The surface that this nanobody covers on its target, a bacterial carrier domain-containing protein, is made of helices and the loops beside them. It offers a hydrophobic patch of methionine, valine and leucines, a stretch with accessible backbone groups, and an aspartate available for a salt bridge.

Target sequence: MNRTTIVEQLKNYIAQDVLLGKDSGLDEMTPLLAWGLINSLEMVKLLRFIRQRFSVDISTDKLSADSFTDIASIANLILEQMPTQS

Starting nanobody: DVQLVESGGGLVQPGGSLRLSCAASGFTFSIPAMGWFRQAPGKEREFIGAIMVELGLIYYAVSEKGRFTISRDNSKNTLYLQMNSLRPEDTAVYYCAANRDGTLRVEAEYYDYWGQGTLVTVSS

Predicted starting complex, target first:
Amino acid sequence: MNRTTIVEQLKNYIAQDVLLGKDSGLDEMTPLLAWGLINSLEMVKLLRFIRQRFSVDISTDKLSADSFTDIASIANLILEQMPTQS
Amino acid sequence: DVQLVESGGGLVQPGGSLRLSCAASGFTFSIPAMGWFRQAPGKEREFIGAIMVELGLIYYAVSEKGRFTISRDNSKNTLYLQMNSLRPEDTAVYYCAANRDGTLRVEAEYYDYWGQGTLVTVSS
Repeated sequence: MNRTTIVEQLKNYIAQDVLLGKDSGLDEMTPLLAWGLINSLEMVKLLRFIRQRFSVDISTDKLSADSFTDIASIANLILEQMPTQS
Repeated sequence: DVQLVESGGGLVQPGGSLRLSCAASGFTFSIPAMGWFRQAPGKEREFIGAIMVELGLIYYAVSEKGRFTISRDNSKNTLYLQMNSLRPEDTAVYYCAANRDGTLRVEAEYYDYWGQGTLVTVSS
């Protein structure tokens, strides 16, 4: 799975399940934390979605604002946690 | 009654360190998010950082990354701000704040509960 696909799936999830269709202007660089678009309950649900969709289990000690500031950063974290194919 | 009480402020020399504490009491619910702000004389309150309490996810303002660290004791309703390499421009009243919706907003008006503040003075 490539980065573009991960970004699109994160964007669709956040638009539909977090913003409930009120997603005017959502892009991969939209500040999710600083603009208050995701609260703590929505973050738990997002982590569950990531586990279910990408088979990536992000531990709580790896949660950082740098990794979760926007969709682009979350996608990069998911790619880092995926097994290397070689 | 619901209270946030900051402590640990005082006079410190440039280059020094200080740890602030914020004790929460009287809350009838688990506080979902807490944060630190500061207000220097003649300035607006400035966001320092905030934590999603249950998750431990911490967001810091752009300024002074690596100098300030937010932490929390999981067994207590106490939030900490560790400040290192302090400079005279860090002189301010430091406030603890909490919000009920669990967001890490940078805007002070989104925080429902505030302490009275603790003064930090950085001077030689």

Residues are numbered sequentially along each chain, without an antibody numbering scheme. At the start, the binder's CDR2 loop lies against target Met43, Val44, Leu63 and Ala65, while CDR3 follows the target from Trp35 to Ser40. All structures and binding outcomes here are computed, and none is measured. Each variant is compared with the parent sequence, meaning the best design so far.

## Leu55 to Phe, Gly102 to Gln

Binder Leu55 rests on target Met43, Val44 and Leu63, and Gly102 shares a backbone-to-backbone hydrogen bond with target Ser40. Changing them to Phe and Gln is expected to hurt greatly. No reliable pose emerges, and the effects of the two larger side chains cannot be separated.

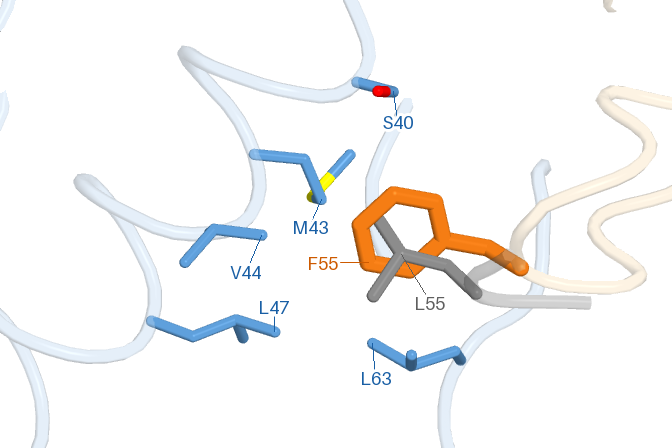
Leu55 to Phe near target Met43, Val44 and Leu63, with the old side chain gray, the new one orange and target residues blue. Here and below, any dashes link polar atoms that lie close in one sampled model; the text follows the consensus of the predictions, so the two can differ.

## Tyr59 to Phe, Leu104 to Ile

Binder Tyr59 contacts target Ala34 and Ala65, while Leu104 grazes target Leu33. With Phe and Ile in their places, the variant badly underperforms in silico. Its placement is uncertain, and either the missing hydroxyl or the shifted branching could be responsible.

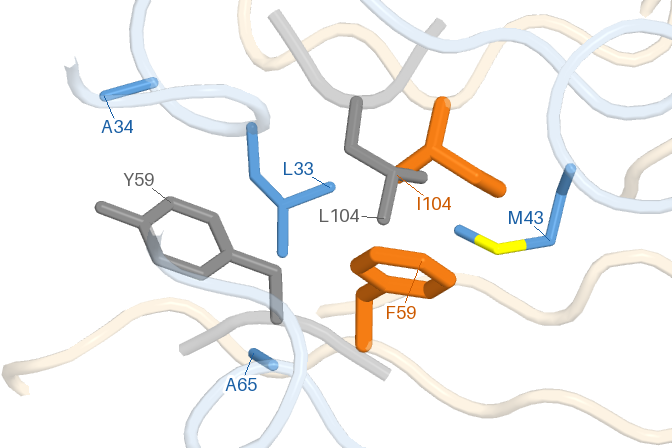
Tyr59 to Phe and Leu104 to Ile, near target Leu33, Ala34 and Ala65.

## Gly102 to Glu

Gly102, the backbone partner of target Ser40, now changes alone to Glu. The predicted loss is large, with no dependable pose. Glycine needs little room and allows unusual backbone angles, so a long side chain may disrupt this close approach, as the earlier Gln may also have done.

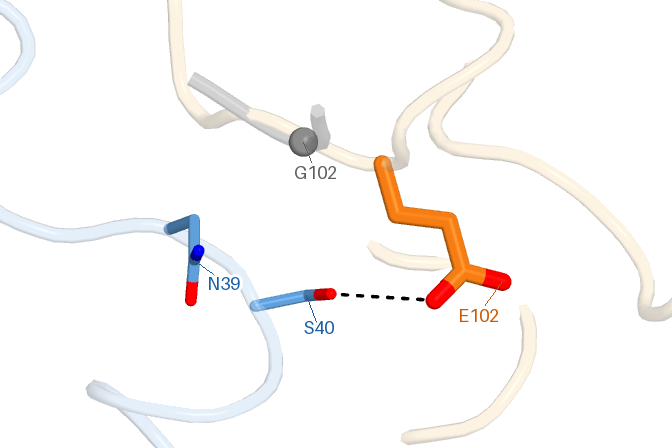
Gly102 to Glu beside target Asn39 and Ser40.

## Met52 to Ser, Thr103 to Gln

Ser replaces binder Met52, which lies against target Asn39, Ser40 and Met43, and Gln replaces Thr103, which meets target Gly36 and Asn39. In silico, the pair falls far below the parent sequence and finds no convincing pose. Lost methionine packing and crowding by glutamine are both possible causes.

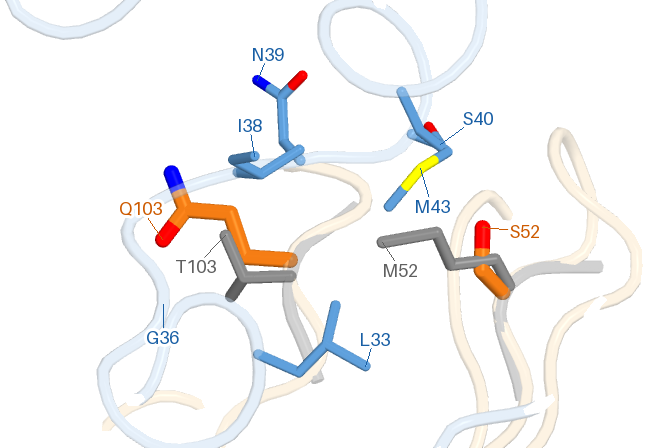
Met52 to Ser and Thr103 to Gln, overlaid on the parent pose near target Gly36, Asn39 and Met43.

## Arg105 to Asn

Binder Arg105 leans on target Trp35 and hydrogen-bonds to its backbone. The Asn variant outperforms in silico and becomes the parent sequence. Asn keeps the bond and contacts target Gly36. Binder Leu57 also reaches target Leu33, and binder Val106 gains a backbone hydrogen bond with target Ala34. The shorter side chain probably lets CDR3 settle against the target's backbone.

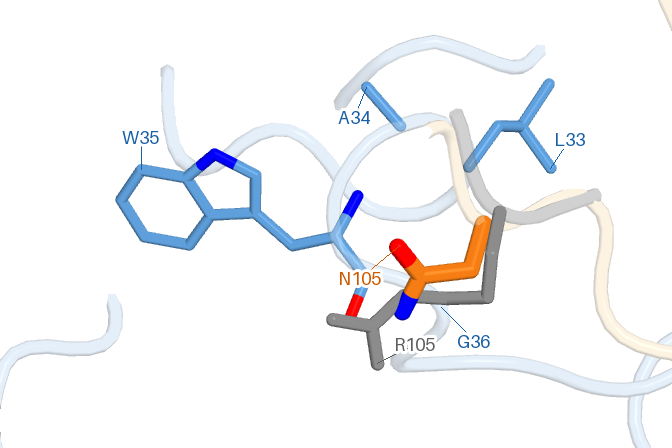
Arg105 to Asn beside target Ala34, Trp35 and Gly36.

## Ile58 to Met, Asn105 to Glu

Binder Ile58, which only brushes target Ala65, becomes Met, while Asn105, bonded to target Trp35, becomes Glu. Together they are expected to hurt severely, and no reliable pose results. Glu's side chain cannot donate a hydrogen bond to a backbone carbonyl, which may matter, though Met58 could contribute.

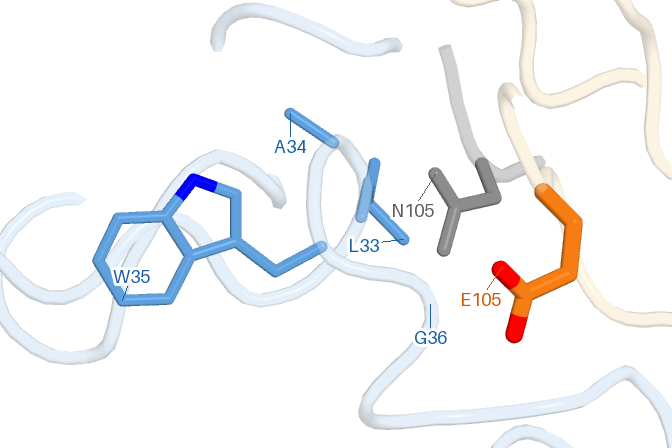
Asn105 to Glu near target Trp35 and Gly36.

## Leu55 to Phe, Asp101 to Glu

Binder Leu55 now touches target Ser40, Met43, Val44 and Leu63, and the backbone of Asp101 bonds to target Asn39. Phe and Glu at these positions are expected to help, and both are kept.

Phe55 extends to target Leu47, whereas Glu101 only skims target Asn39 and Ser40. Binder Gly102 gains a bond to Ser40, while binder Leu57 and Thr103 lose some packing. Fuller coverage of the hydrophobic patch plausibly outweighs those losses, although neither change is isolated.

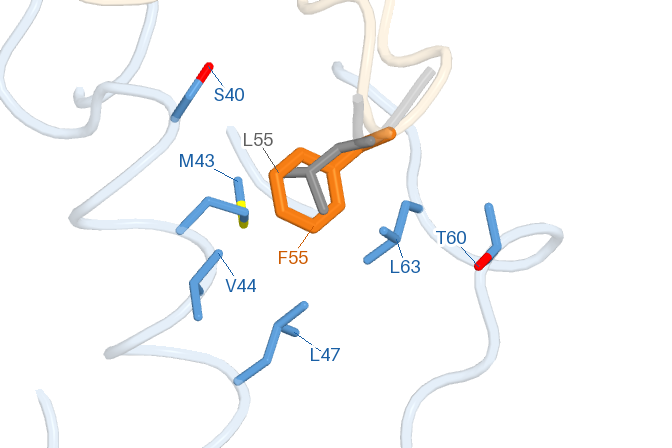
Leu55 to Phe among target Met43, Val44, Leu47 and Leu63.

## Glu101 to Val, Thr103 to Ser

Both binder residues make only glancing contact, Glu101 with target Asn39 and Ser40, and Thr103 with target Gly36 and Asn39. The variant with Val and Ser outperforms in silico and is carried forward. Val101 forms a backbone hydrogen bond with target Ser40, while Ser103 remains lightly engaged. Beta-branched valine may steady the loop, though Ser could share the credit.

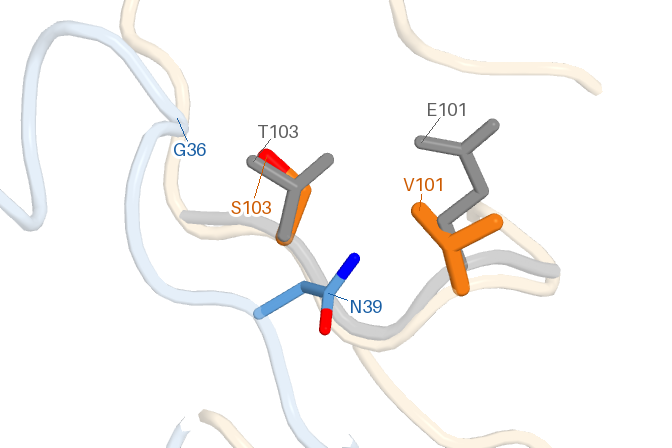
Glu101 to Val and Thr103 to Ser, beside target Gly36 and Asn39.

## Phe55 to Glu

Binder Phe55 covers target Ser40, Met43, Val44, Leu47 and Leu63. Glu here underperforms by a wide margin in silico. The pose becomes uncertain, probably because burying a charge among nonpolar side chains is costly.

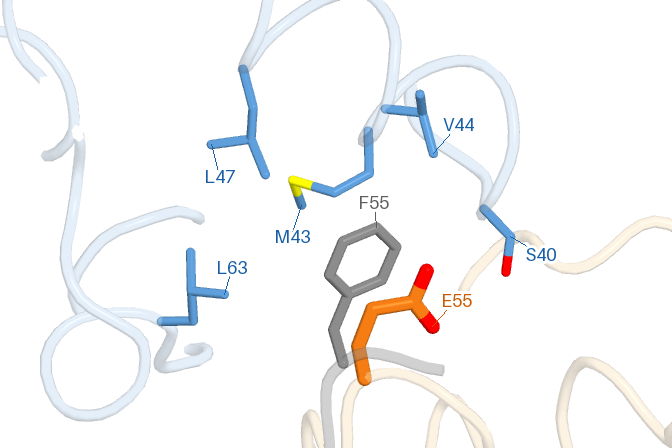
Phe55 to Glu, overlaid on the parent pose near target Met43, Leu47 and Leu63.

## Asn105 to Arg

Binder Asn105, which touches target Trp35 and Gly36, reverts to Arg. This is expected to hurt greatly. Arg makes the same local contacts, but binder Val106 loses its bond with target Ala34, and binder Tyr59 loses its packing on target Ala65. The long side chain seems to hold its own place at its neighbors' expense.

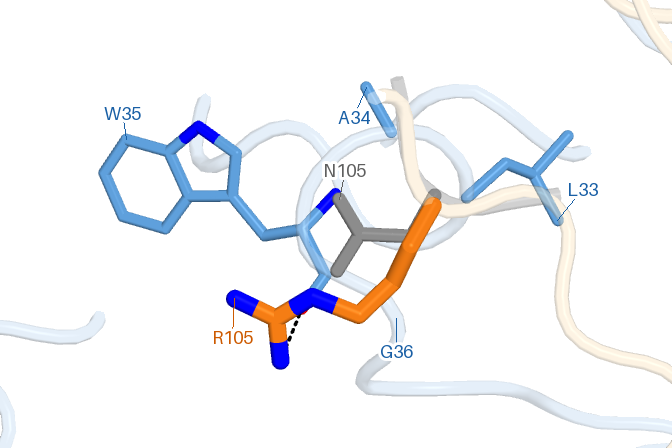
Asn105 to Arg alongside target Ala34, Trp35 and Gly36.

## Ser103 to Gly

Binder Ser103 has only faint contact with target Gly36 and Asn39. Trimming it to Gly brings a steep predicted decline. Gly grazes target Ile38 and Asn39, binder Val101 gains packing on Asn39, and binder Leu104 loses it on target Leu33. These shifts hardly explain so large an effect, but added loop flexibility might.

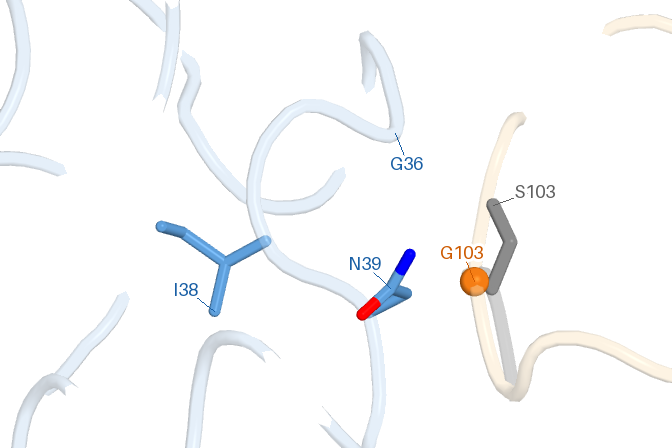
Ser103 to Gly near target Gly36, Ile38 and Asn39.

## Phe55 to Ile

Ile replaces binder Phe55, whose ring spans the hydrophobic patch as far as target Leu47. The variant underperforms in silico. Ile keeps the other contacts but misses Leu47, and binder Val101 loses its bond with target Ser40, although binder Leu57 gains target Leu33. Reach appears to matter here as well as hydrophobicity.

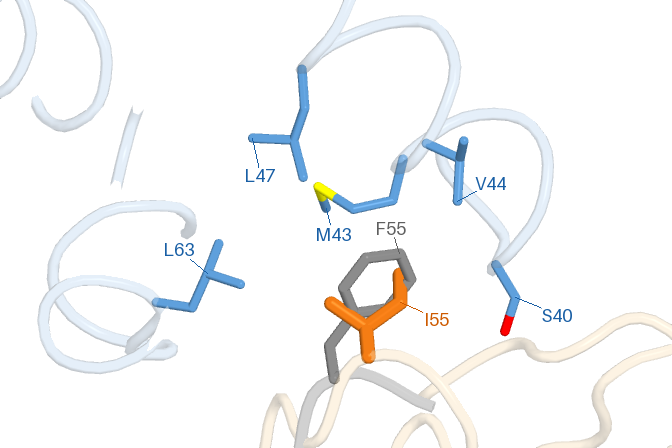
Phe55 to Ile facing target Met43, Val44, Leu47 and Leu63.

## Val101 to Asp

Binder Val101, bonded through its backbone to target Ser40, returns to the original Asp. The change is expected to hurt. That bond survives, but binder Leu104 loses its packing on target Leu33, suggesting that this side chain influences how the rest of the loop sits.

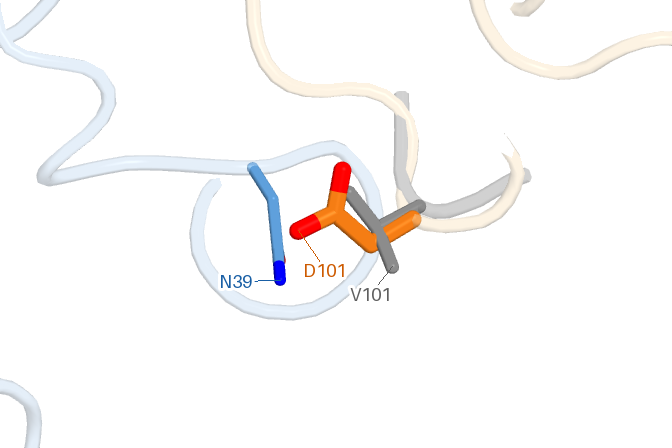
Val101 to Asp next to target Asn39.

## Phe55 to Ile, Val106 to Met

Binder Phe55, on the hydrophobic patch, again becomes Ile, and Met replaces Val106, which both touches and hydrogen-bonds to target Ala34. This variant underperforms heavily in silico. The losses seen with Ile55 recur. Met106 keeps the backbone bond but not the packing, and binder Asn105 no longer rests against target Trp35. Since Ile55 alone costs less, Met probably fits this spot worse than compact Val.

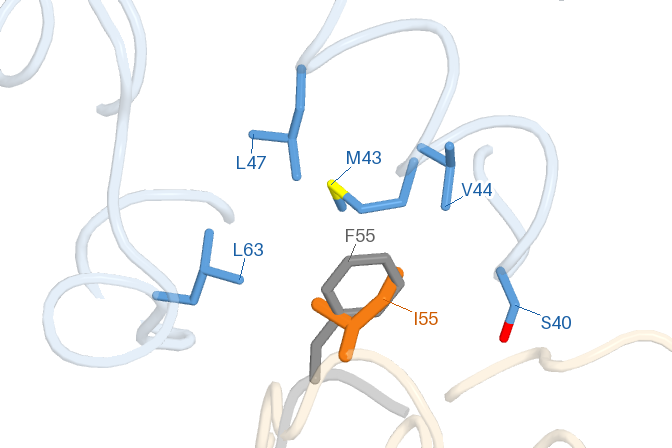
Phe55 to Ile with target Ser40, Met43, Leu47 and Leu63.

## Glu54 to Met, Tyr111 to Trp

Binder Glu54 skims target Ser40 and Val44, and Tyr111 has no lasting target contact. Changing them to Met and Trp is expected to help, so both enter the parent sequence. Neither engages the target more than before, though binder Val101 now meets target Asn39. The contacts leave the gain largely unexplained; removing a charge beside the hydrophobic patch is one possibility.

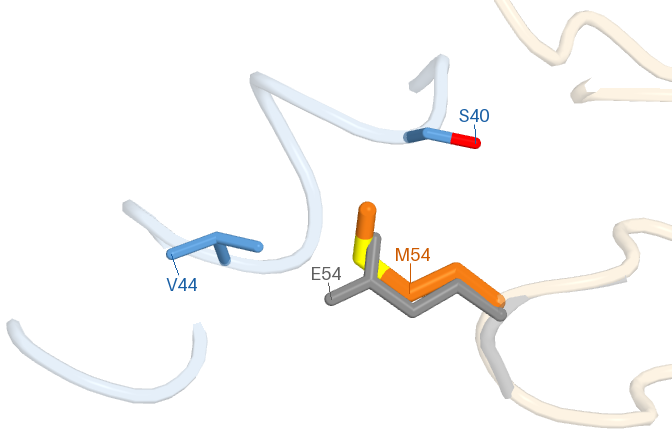
Glu54 to Met near target Ser40 and Val44.

## Asn105 to Trp

Binder Asn105, hydrogen-bonded to the backbone of target Trp35, becomes Trp. The parent sequence outperforms this variant in silico. The new ring still lies against target Trp35 and Gly36, but the bond is gone, and bulk apparently cannot replace it.

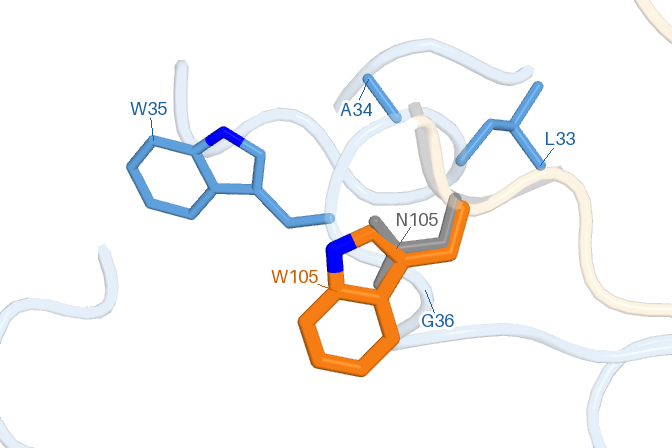
Asn105 to Trp beside target Trp35 and Gly36.

## Tyr59 to Met

Binder Tyr59 sits against target Ala34 and Ala65. With Met there, the variant outperforms in silico and is kept. Met retains both contacts and adds target Leu33, while binder Gly102 gains a hydrogen bond to target Ser40. A flexible nonpolar chain may follow this surface better than a rigid ring.

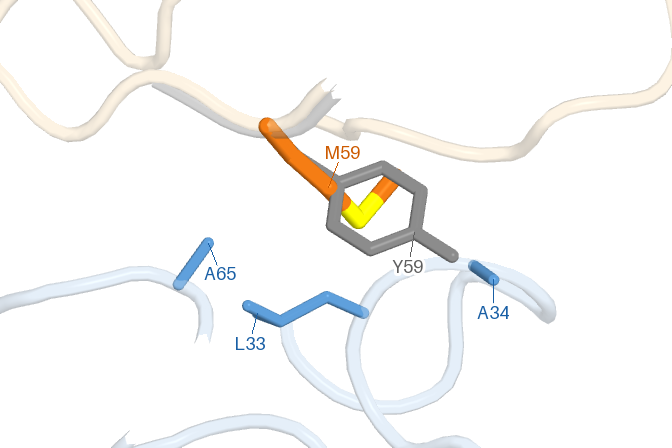
Tyr59 to Met among target Leu33, Ala34 and Ala65.

## What the target wants

This last variant is the best overall and far outperforms the starting design in silico. It carries Met54, Phe55, Met59, Val101, Ser103, Asn105 and Trp111, and its interface is predicted with confidence.

Final nanobody: DVQLVESGGGLVQPGGSLRLSCAASGFTFSIPAMGWFRQAPGKEREFIGAIMVMFGLIMYAVSEKGRFTISRDNSKNTLYLQMNSLRPEDTAVYYCAANRVGSLNVEAEYWDYWGQGTLVTVSS

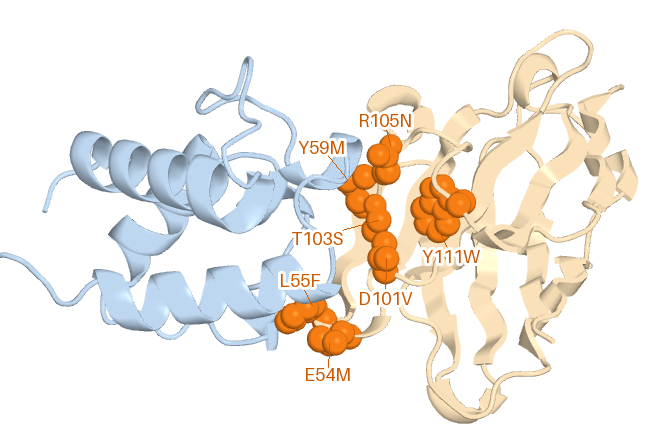
The final complex, with the target pale blue, the binder pale orange and the changed side chains as orange spheres.

In CDR2, the predictions favor nonpolar side chains with enough reach: Phe55 across target Met43, Val44, Leu47 and Leu63, and Met59 against target Leu33, Ala34 and Ala65. Binder Met52 and Leu57 add packing, and framework Lys65 forms a salt bridge with target Asp66, though none of these three is tested alone.

In CDR3, they favor compact residues that bring backbone to backbone. Val101 and Gly102 bond to target Ser40, Val106 bonds to target Ala34, and the short, polar Asn105 reaches the backbone of target Trp35. Ser103 is preferred to Gly despite its light contact.

The predictions argue against Glu or the smaller Ile at binder position 55, Asp at 101, a long side chain at 102, and bulky Arg or Trp at 105. Met at 106 is probably best avoided too.